Biochemist: The target is the ribonuclease VapC from Actinomycetes: MALRIVVDPNVWIAALITDKDDAATVLVARAVLAGDVTAVVSPHLLAELASVLARPKLRRWITPEDAAALVSDLTAIGEPHADPADPPARCRDPKDDYLVALAEAAGALLVTGDGDLLEMEGPKPPTVTPRGLLELLRP

The starting antibody Fv, with its heavy chain (HC) and light chain (LC) each numbered sequentially, is: VH: QVQLVQSGAEVKKPGASVKVSCKAFGYNWFFSYAHWVRQAPGQGLEWVGWIRPYFGSTNYAQKFQGRVTMTRDTSISTAYMELSRLRSDDTAVYYCARLGRPESERSIWGQGTMVTVSS VL: DIQMTQSPSSVSASVGDRVTIACRASESIGDALNWYQQRPGKAPQLLIYAASNLYSGVPSRFSGSGSGTDFTLTINSLQPEDFATYYCQQDYNMRVTFGGGTKLEIK

Co-folded model of the target and the binder:
């Protein structure tokens, strides 16, 4: 069955911003949208993605209408999972605790470019960069 | 190789429609904006509008609202611009483009498609 | 829509001269202004983005300045290949507009 992943919202932002069609973030985003990997989603994750896409500095890359459409598409194609209650405080940025907890509870890989999450010590879900994910998908 | 390749020149009568195609190679076309810009002979550049390939959303210059339709086929990385109810002052070269802006984007222009409207 | 007023409409200059082209926006656009060069029979090519940043491969004799409503393209030490038409273009609000153009003629 398809590999199950939790995608850091910032991977979506990077995919929208870059002009390179072979950037790892673009290839991961396209793999999710094509159904080649299974994106695990939760109410908190989708709300965080919507919030990040609503930032004024992003209007030159994505309209509010298209931002809503991306969130809607991910809601439709993603594997729904409940957010764990009271995620443990583990991340340098506490706003990321839910993301780590979600990936752990879902038994999914966490895909992120965030060095804090990649280098986090102690128990955590398997955590890879977008490039690292693509290497795992190669036959 | 990064490029935009457009369909060939068209000659049309007033009242007809024209559909110009633009195929993209080698850049993040899927998540980008595909712009259309025209230039009448001896005149300046005029923005027609854009389409977002993944989303299918469009934005048209007010002058063309109601006469232009932009579409795309993401399976072949191709954008289309259709202009209806043509008149002689629609005679122009029509470019598809990725317009220049912040540091991460490349400026890319197609070769242009001459559309001549004459009776 | 935001209107872009470009001046002068044409200028004649000699190789080695310094030329300045002005562009004014009808409302503030921050730094969301680009400059293009178009040679006869060719598609436009980007020179300057975000008001002052030199696009890759563009000679250092080109420079841009300004913010808000008033912008300037400067060409130092004109070369024969600089004969072209120059356009400013704003991309502030998802709705693009171009200036009317400045034709640079080399004597």
């Amino acid at each position: 069955m398809a590999l199950r992943i939790v995608v850091d919202p910032n991977v979506w932002i990077a995919a929208l911003i870059t002009d390179k069609d072979d950037a790892a973030t673009v290839l991961v985003a396209r793999a999710v949208l094509a159904g080649d990997v299974t994106a695990v989603v939760s109410p908190h994750l989708l709300a965080e993605l919507a919030s990040v896409l609503a930032r004024p500095k992003l209007r030159r890359w994505i309209t509010p209408e298209d931002a809503a459409a991306l969130v809607s598409d991910l809601t439709a194609i993603g594997e729904p999972h409940a957010d764990p209650a009271d995620p443990p405080a583990r991340c340098r940025d506490p706003k990321d605790d839910y993301l780590v907890a979600l990936a752990e509870a879902a038994g999914a890989l966490l895909v992120t470019g965030d060095g804090d999450l990649l280098e986090m010590e102690g128990p955590k879900p398997p955590t890879v960069t977008p490039r690292g994910l693509l290497e795992l998908l190669r036959p | 190789q990064v490029q935009l390749v457009q369909s060939g020149a068209e000659v049309k009568k007033p009242g007809a429609s024209v559909k110009v195609s633009c195929k993209a190679f080698g850049y993040n076309w899927f998540f980008s904006y595909a712009h259309w810009v025209r230039q009448a002979p001896g005149q300046g550049l005029e923005w027609v509008g854009w389409i977002r390939p993944y989303f299918g959303s469009t934005n048209y210059a007010q002058k063309f609202q109601g006469r232009v339709t932009m579409t795309r086929d993401t399976s072949i990385s191709t954008a289309y611009m259709e202009l209806s109810r043509l008149r002689s002052d629609d005679t122009a070269v029509y470019y598809c483009a990725r317009l220049g802006r912040p540091e991460s984007e490349r400026s890319i222009w197609g070769q242009g498609t001459m559309v001549t409207v004459s009776s | 829509d935001i209107q872009m007023t470009q001046s002068p409409s044409s200028v004649s200059a000699s190789v080695g001269d310094r030329v300045t082209i002005a562009c004014r926006a009808s409302e503030s656009i921050g730094d969301a202004l680009n400059w293009y060069q178009q040679r006869p029979g060719k598609a436009p090519q980007l020179l300057i983005y975000a008001a002052s940043n030199l696009y890759s491969g563009v000679p250092s004799r080109f420079s841009g300045s300004g913010s808000g409503t008033d912008f300037t393209l400067t060409i130092n030490s004109l070369q024969p290949e600089d004969f072209a038409t120059y356009y400013c273009q704003q991309d502030y609000n998802m709705r693009v507009t171009f200036g009317g153009g400045t034709k640079l003629e080399i004597k």

Structural biologist: All structures and binding effects here are predicted from modelled interfaces, not measured.

Biochemist: What happens with aspartate in place of HC Asn28?

Structural biologist: The asparagine hydrogen-bonds to the target's backbone at Ala15, Thr18 and Asp19. This candidate comes out far ahead in the prediction and becomes the reference, the design that substitutions are added to and compared with. HC Asp28 forms a salt bridge with target Arg30, while HC Tyr27, Arg52 and Arg98 gain contacts. The charge pairing probably helps settle the surrounding loops.

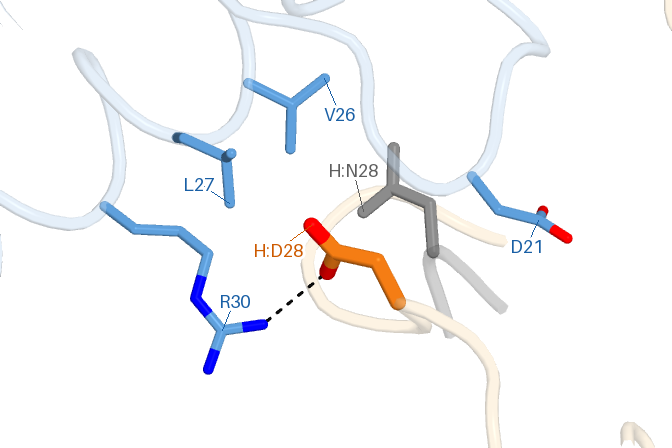
Aspartate (orange) in place of HC Asn28 (gray, overlaid on the new pose), with target Asp21, Val26 and Arg30 (blue). Throughout, dashed lines are the polar contacts of just the one model drawn; the text counts only contacts that most of the models share.

Biochemist: How about lysine in place of HC Arg101, leucine in place of HC Pro102 and tyrosine in place of LC Ala32?

Structural biologist: Both HC residues rest on target Trp61, the arginine also on target Asp19, and the alanine grazes target Arg60. The prediction puts this candidate ahead, making it the reference. The lysine keeps the Trp61 contact and hydrogen-bonds to the Arg60 backbone, while the leucine and tyrosine lie against Arg60. Enclosing that arginine may help, though no single substitution can take the credit.

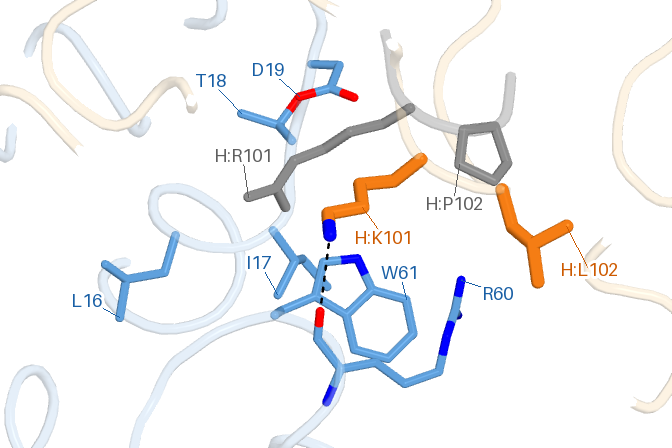
Lysine and leucine in place of HC Arg101 and Pro102, with target Asp19, Arg60 and Trp61.

Biochemist: And methionine in place of HC Phe31, asparagine in place of HC Gly100 and tryptophan in place of LC Tyr32?

Structural biologist: The phenylalanine sits among target Ala15, Leu16, Ala29 and Leu33, the glycine has no steady partner, and the tyrosine covers target Arg60. This set comes out behind in the prediction. The tryptophan reaches target Arg60 and Trp61, but the methionine only brushes Leu16, and the asparagine target Asp19. Vacating the hydrophobic patch is a plausible cause.

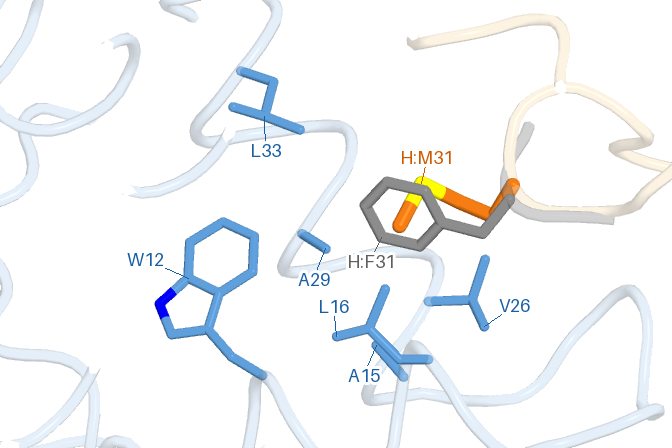
Methionine in place of HC Phe31, with target Ala15, Leu16, Ala29 and Leu33.

Biochemist: What about phenylalanine in place of HC Pro53, leucine in place of HC Lys101 and glycine in place of HC Leu102?

Structural biologist: The proline makes no lasting contact, while the other two hold target Arg60 and Trp61 between them. The candidate comes out level in the prediction, so the reference stays. HC Leu101 and Gly102 turn toward target Asp19, and HC Phe30 gains target Val26 and Ala29, perhaps offsetting the losses at Arg60.

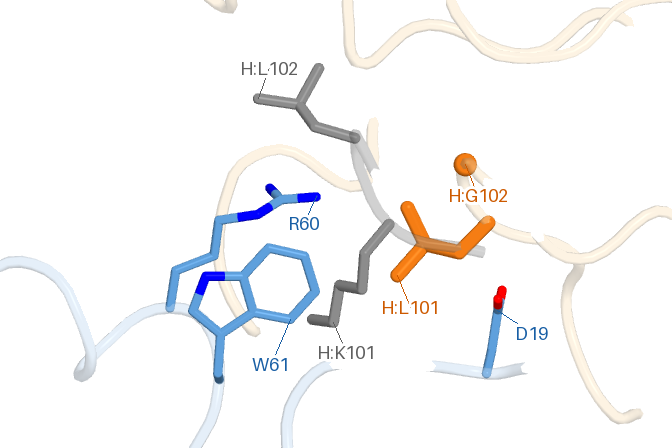
Leucine and glycine in place of HC Lys101 and Leu102, with target Asp19, Arg60 and Trp61.

Biochemist: And valine in place of HC Leu102, alone?

Structural biologist: The leucine leans on target Arg60. The prediction shows about a tie, and valine is not kept. It meets target Trp61 instead, apparently an even trade of packing.

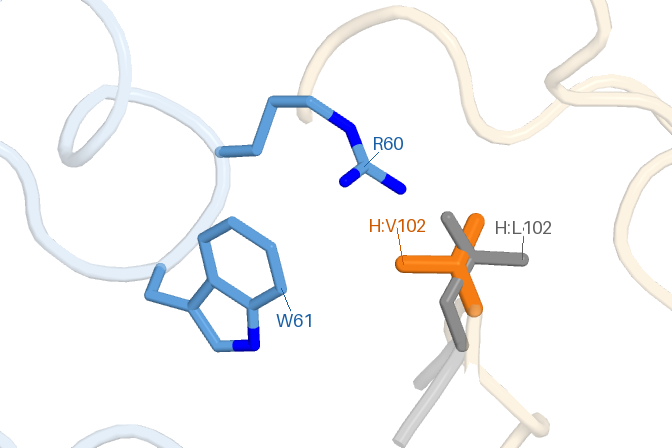
Valine in place of HC Leu102, with target Arg60 and Trp61.

Biochemist: What does proline in place of HC Phe31 do?

Structural biologist: The phenylalanine spans the target's helical patch of Ala15, Leu16, Ala29 and Leu33. Proline comes out far behind in the prediction. It touches only target Val26, and the pose shifts, with HC Phe30 moving onto the patch. Proline is probably too small to fill the space and may also constrain the loop.

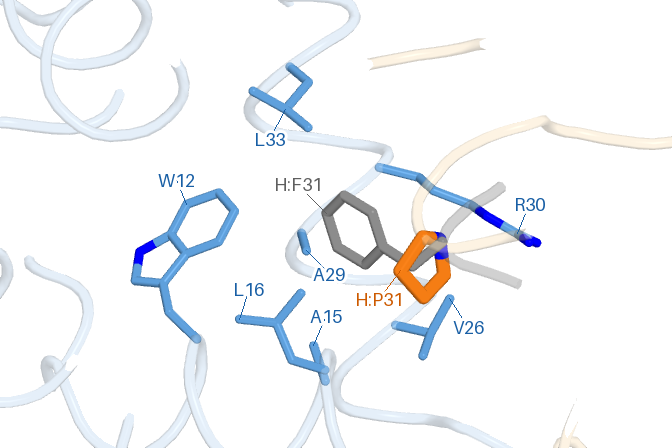
Proline in place of HC Phe31, with target Leu16, Val26, Ala29 and Leu33.

Biochemist: How does glutamate in place of HC Asp28 fare, with arginine in place of HC Lys101?

Structural biologist: The aspartate contacts target Asp21, Val26 and Arg30, and the lysine target Arg60 and Trp61. In the prediction they draw level with the reference, which stands. Glutamate retains only the Arg30 salt bridge. Arginine keeps the lysine's contacts and adds a backbone hydrogen bond to target Asp19, but brings its charge near Arg60. Conserving both charges seems to preserve what matters.

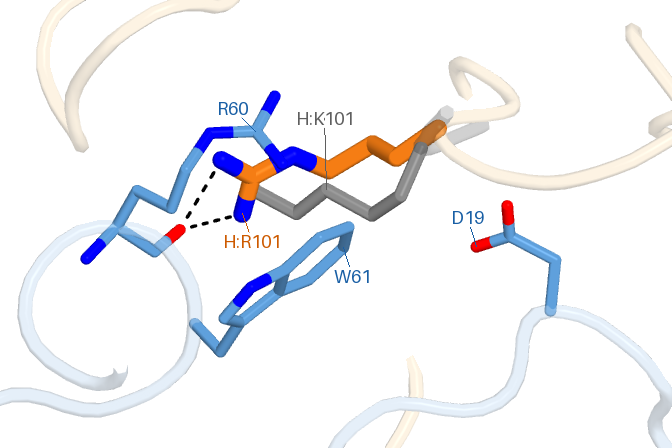
Arginine in place of HC Lys101, with target Asp19, Arg60 and Trp61.

Biochemist: What of proline in place of HC Gly100, leucine in place of HC Lys101 and aspartate in place of HC Arg106?

Structural biologist: The glycine has no regular contact, the lysine holds target Arg60 and Trp61, and the arginine pairs with target Asp21. This candidate falls behind in the prediction. Neither proline nor aspartate engages the target, and leucine just skims Arg60. The lost salt bridge and lysine contacts may both contribute.

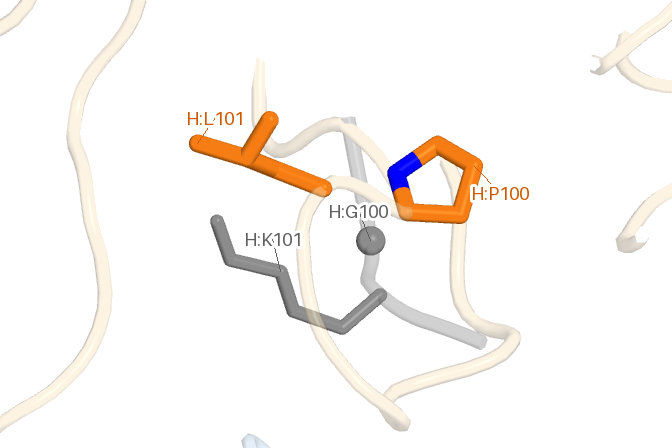
Leucine and proline in place of HC Lys101 and Gly100, with the old binder overlaid on the new pose and no target residue near enough to draw.

Biochemist: And valine in place of HC Phe31, with threonine in place of LC Met94?

Structural biologist: The phenylalanine fills the hydrophobic patch, and the methionine lies against target Arg60 and Thr63. The prediction leaves this pair far behind. No reliable pose emerges, so contacts cannot explain it, though the result fits the earlier losses of that ring.

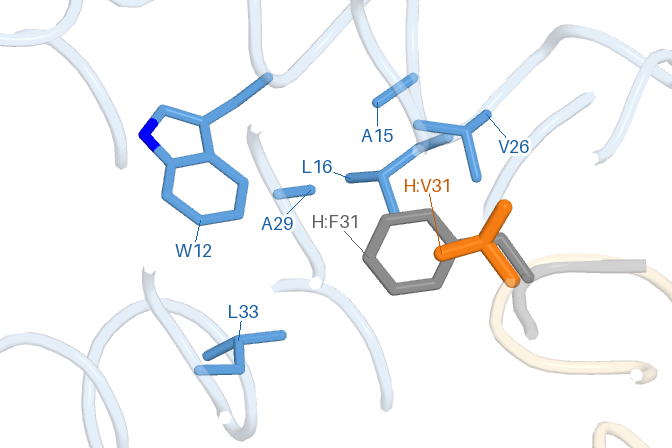
Valine in place of HC Phe31, with target Ala15, Leu16, Ala29 and Leu33.

Biochemist: What follows from lysine in place of HC Arg98 and glutamate in place of LC Tyr92?

Structural biologist: The arginine bonds to the backbone of target Asp19 and pairs with target Asp21, while the tyrosine hardly reaches target Arg60. They come out even in the prediction and are not adopted. Lysine pairs with Asp19, and glutamate stays marginal. One salt bridge seems to replace another.

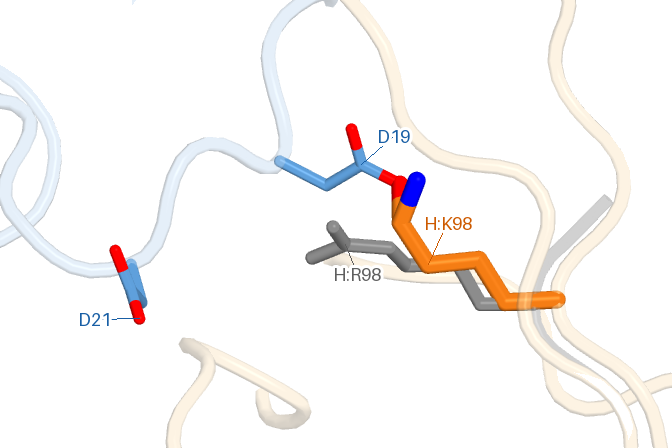
Lysine in place of HC Arg98, with target Asp19 and Asp21.

Biochemist: How about arginine in place of HC Gly100, aspartate in place of HC Arg106 and serine in place of LC Asp91?

Structural biologist: The glycine lacks a partner, HC Arg106 pairs with target Asp21, and LC Asp91 holds target Arg60 by a salt bridge and a backbone hydrogen bond. The candidate comes out behind in the prediction. The new arginine merely grazes target Asp19, the aspartate faces the like charge of Asp21, and the serine disengages. Breaking two salt bridges probably outweighs the bonds gained elsewhere.

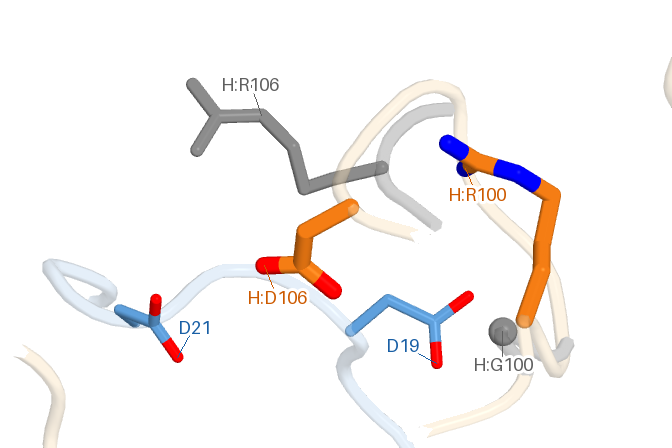
Aspartate and arginine in place of HC Arg106 and Gly100, with target Asp19 and Asp21.

Biochemist: And lysine in place of HC Arg52, tryptophan in place of HC Phe55 and aspartate in place of HC Glu103?

Structural biologist: The arginine bonds to the target's backbone at Leu16 and Trp61, the phenylalanine covers target Asp66, Ala69 and Leu70, and the glutamate has no steady contact. The predicted result is level, leaving the reference unchanged. Lysine pairs with Asp66, and tryptophan adds Leu16 and a hydrogen bond to target Asp73. The lost backbone bonds, and the new aspartate's closeness to target Asp19, may cancel those gains.

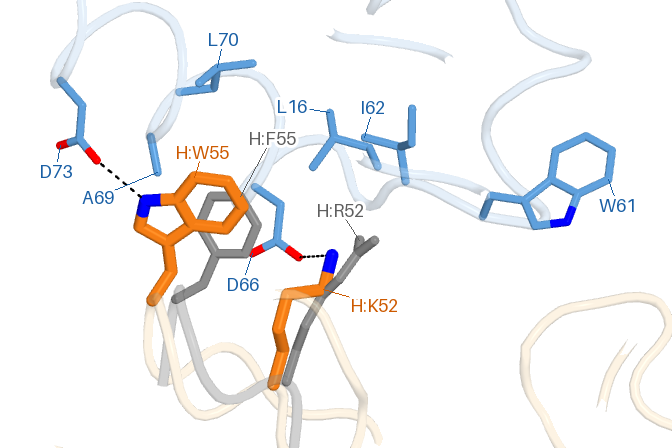
Tryptophan and lysine in place of HC Phe55 and Arg52, with target Leu16, Trp61, Asp66 and Asp73.

Biochemist: What about phenylalanine in place of HC Pro53, with leucine in place of LC Met94?

Structural biologist: The proline has no stable contact, and the methionine touches target Arg60 and Thr63. This candidate comes out ahead in the prediction and is the new reference. Leucine packs against target Arg60 and Ile62. HC Phe53 finds no partner, but HC Phe30 gains target Val26 and Ala29. Better hydrophobic packing is a likely reason, though either substitution could be responsible.

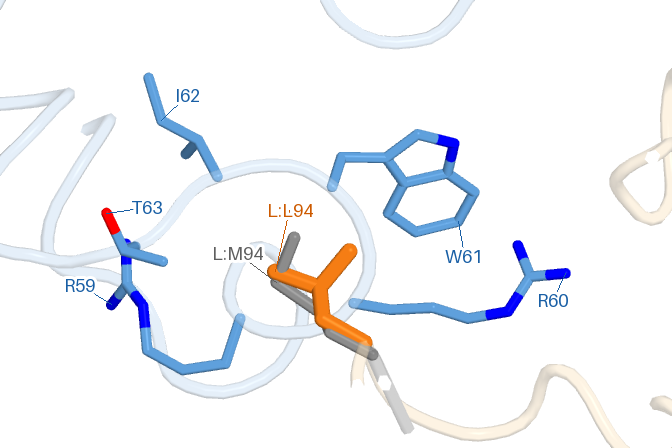
Leucine in place of LC Met94, with target Arg60, Ile62 and Thr63.

Biochemist: And glutamate in place of LC Tyr32?

Structural biologist: The tyrosine rests on target Arg60. Glutamate is roughly even in the prediction and is not carried forward. It and LC Asp31 both form salt bridges with Arg60, while LC Asp91 loses its own, so the arginine seems simply to change partners.

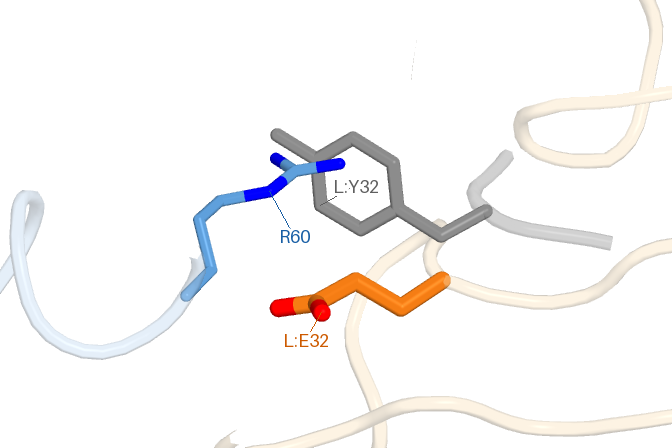
Glutamate in place of LC Tyr32, with target Arg60.

Biochemist: How do leucine in place of HC Lys101 and methionine in place of LC Leu94 fare?

Structural biologist: In this reference the lysine lies on target Trp61 and its backbone bonds to target Asp19, while LC Leu94 meets target Arg60 and Ile62. The prediction places the candidate behind. HC Leu101 scarcely reaches Asp19, and methionine trades Ile62 for target Thr63. Either loss could matter, although HC Leu101 appeared earlier in a level candidate.

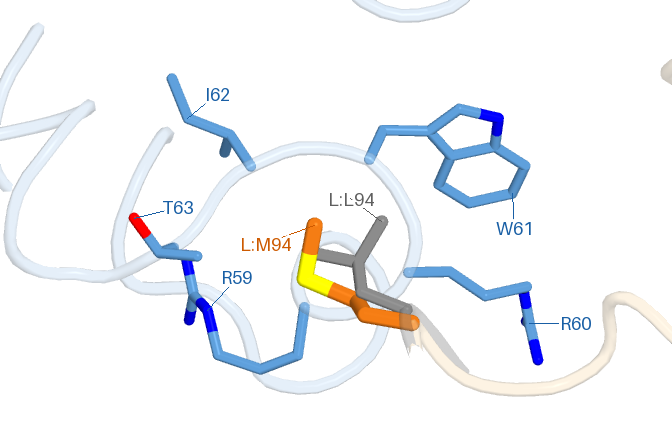
Methionine in place of LC Leu94, with target Arg60, Ile62 and Thr63.

Biochemist: What of tyrosine in place of HC Phe31, glycine in place of HC Ser57 and leucine in place of HC Arg98?

Structural biologist: The phenylalanine occupies the hydrophobic patch, the serine hydrogen-bonds to target Asp66, and the arginine holds target Asp19 and Asp21. These come out far behind in the prediction. The pose shifts: tyrosine leaves target Ala15 and Leu16 and bonds to the target's Arg30 backbone, glycine bonds to its Trp61 backbone, and leucine loses contact. The hydroxyl may suit the patch poorly, but the missing polar contacts could matter as much.

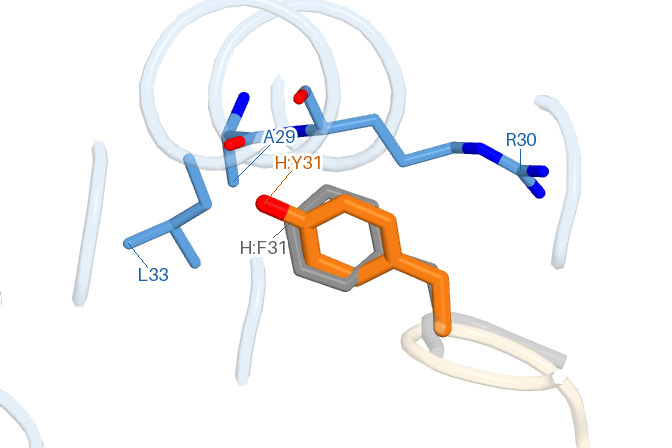
Tyrosine in place of HC Phe31, with target Ala29, Arg30 and Leu33 and the old binder overlaid on the new pose.

Biochemist: And glutamate in place of HC Lys101?

Structural biologist: The lysine contacts target Asp19 and Trp61. Glutamate comes out behind in the prediction. It makes only glancing contact with both, probably because Asp19 repels it.

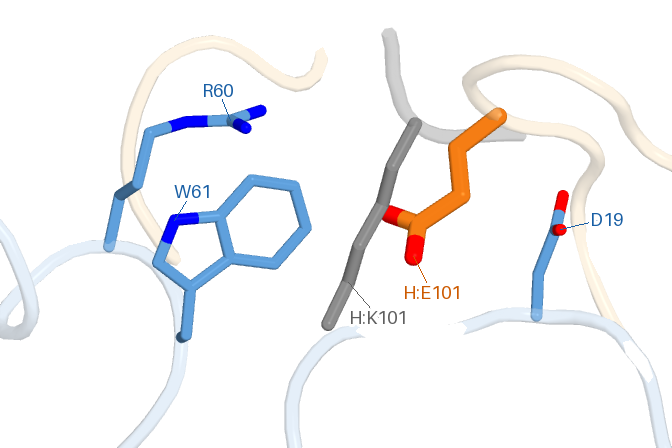
Glutamate in place of HC Lys101, with target Asp19, Arg60 and Trp61.

Biochemist: Which design is best overall?

Structural biologist: The one carrying HC Asp28, Phe53, Lys101 and Leu102 with LC Tyr32 and Leu94. It comes out far ahead of the start in the prediction, with a confidently modelled interface. Its sequence is: VH: QVQLVQSGAEVKKPGASVKVSCKAFGYDWFFSYAHWVRQAPGQGLEWVGWIRFYFGSTNYAQKFQGRVTMTRDTSISTAYMELSRLRSDDTAVYYCARLGKLESERSIWGQGTMVTVSS VL: DIQMTQSPSSVSASVGDRVTIACRASESIGDYLNWYQQRPGKAPQLLIYAASNLYSGVPSRFSGSGSGTDFTLTINSLQPEDFATYYCQQDYNLRVTFGGGTKLEIK

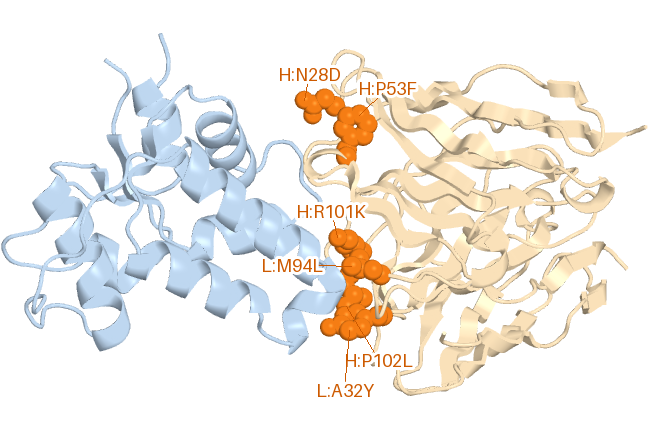
The final complex, with the target pale blue, the binder pale orange and the side chains that differ from the start as orange spheres.

Biochemist: So what does this target want from a binder?

Structural biologist: The predictions favor phenylalanine at HC 31, on target Ala15, Leu16, Ala29 and Leu33, with HC Phe30 alongside. They also favor complementary charges: an acid at HC 28 for target Arg30, and basic residues at HC 98, 101 and 106 near the target's Asp19 and Asp21 loop. Target Arg60 appears to suit an acidic partner such as LC Asp91, with packing from LC Tyr32 and Leu94. HC Tyr54, Phe55 and Ser57 cover the target's helix from Asp66 to Asp73, though their separate contributions are untested.

The predictions argue against replacing HC Phe31 and against an acid at HC 101. An acid at HC 106 also looks unfavorable, but that evidence comes only from combined substitutions.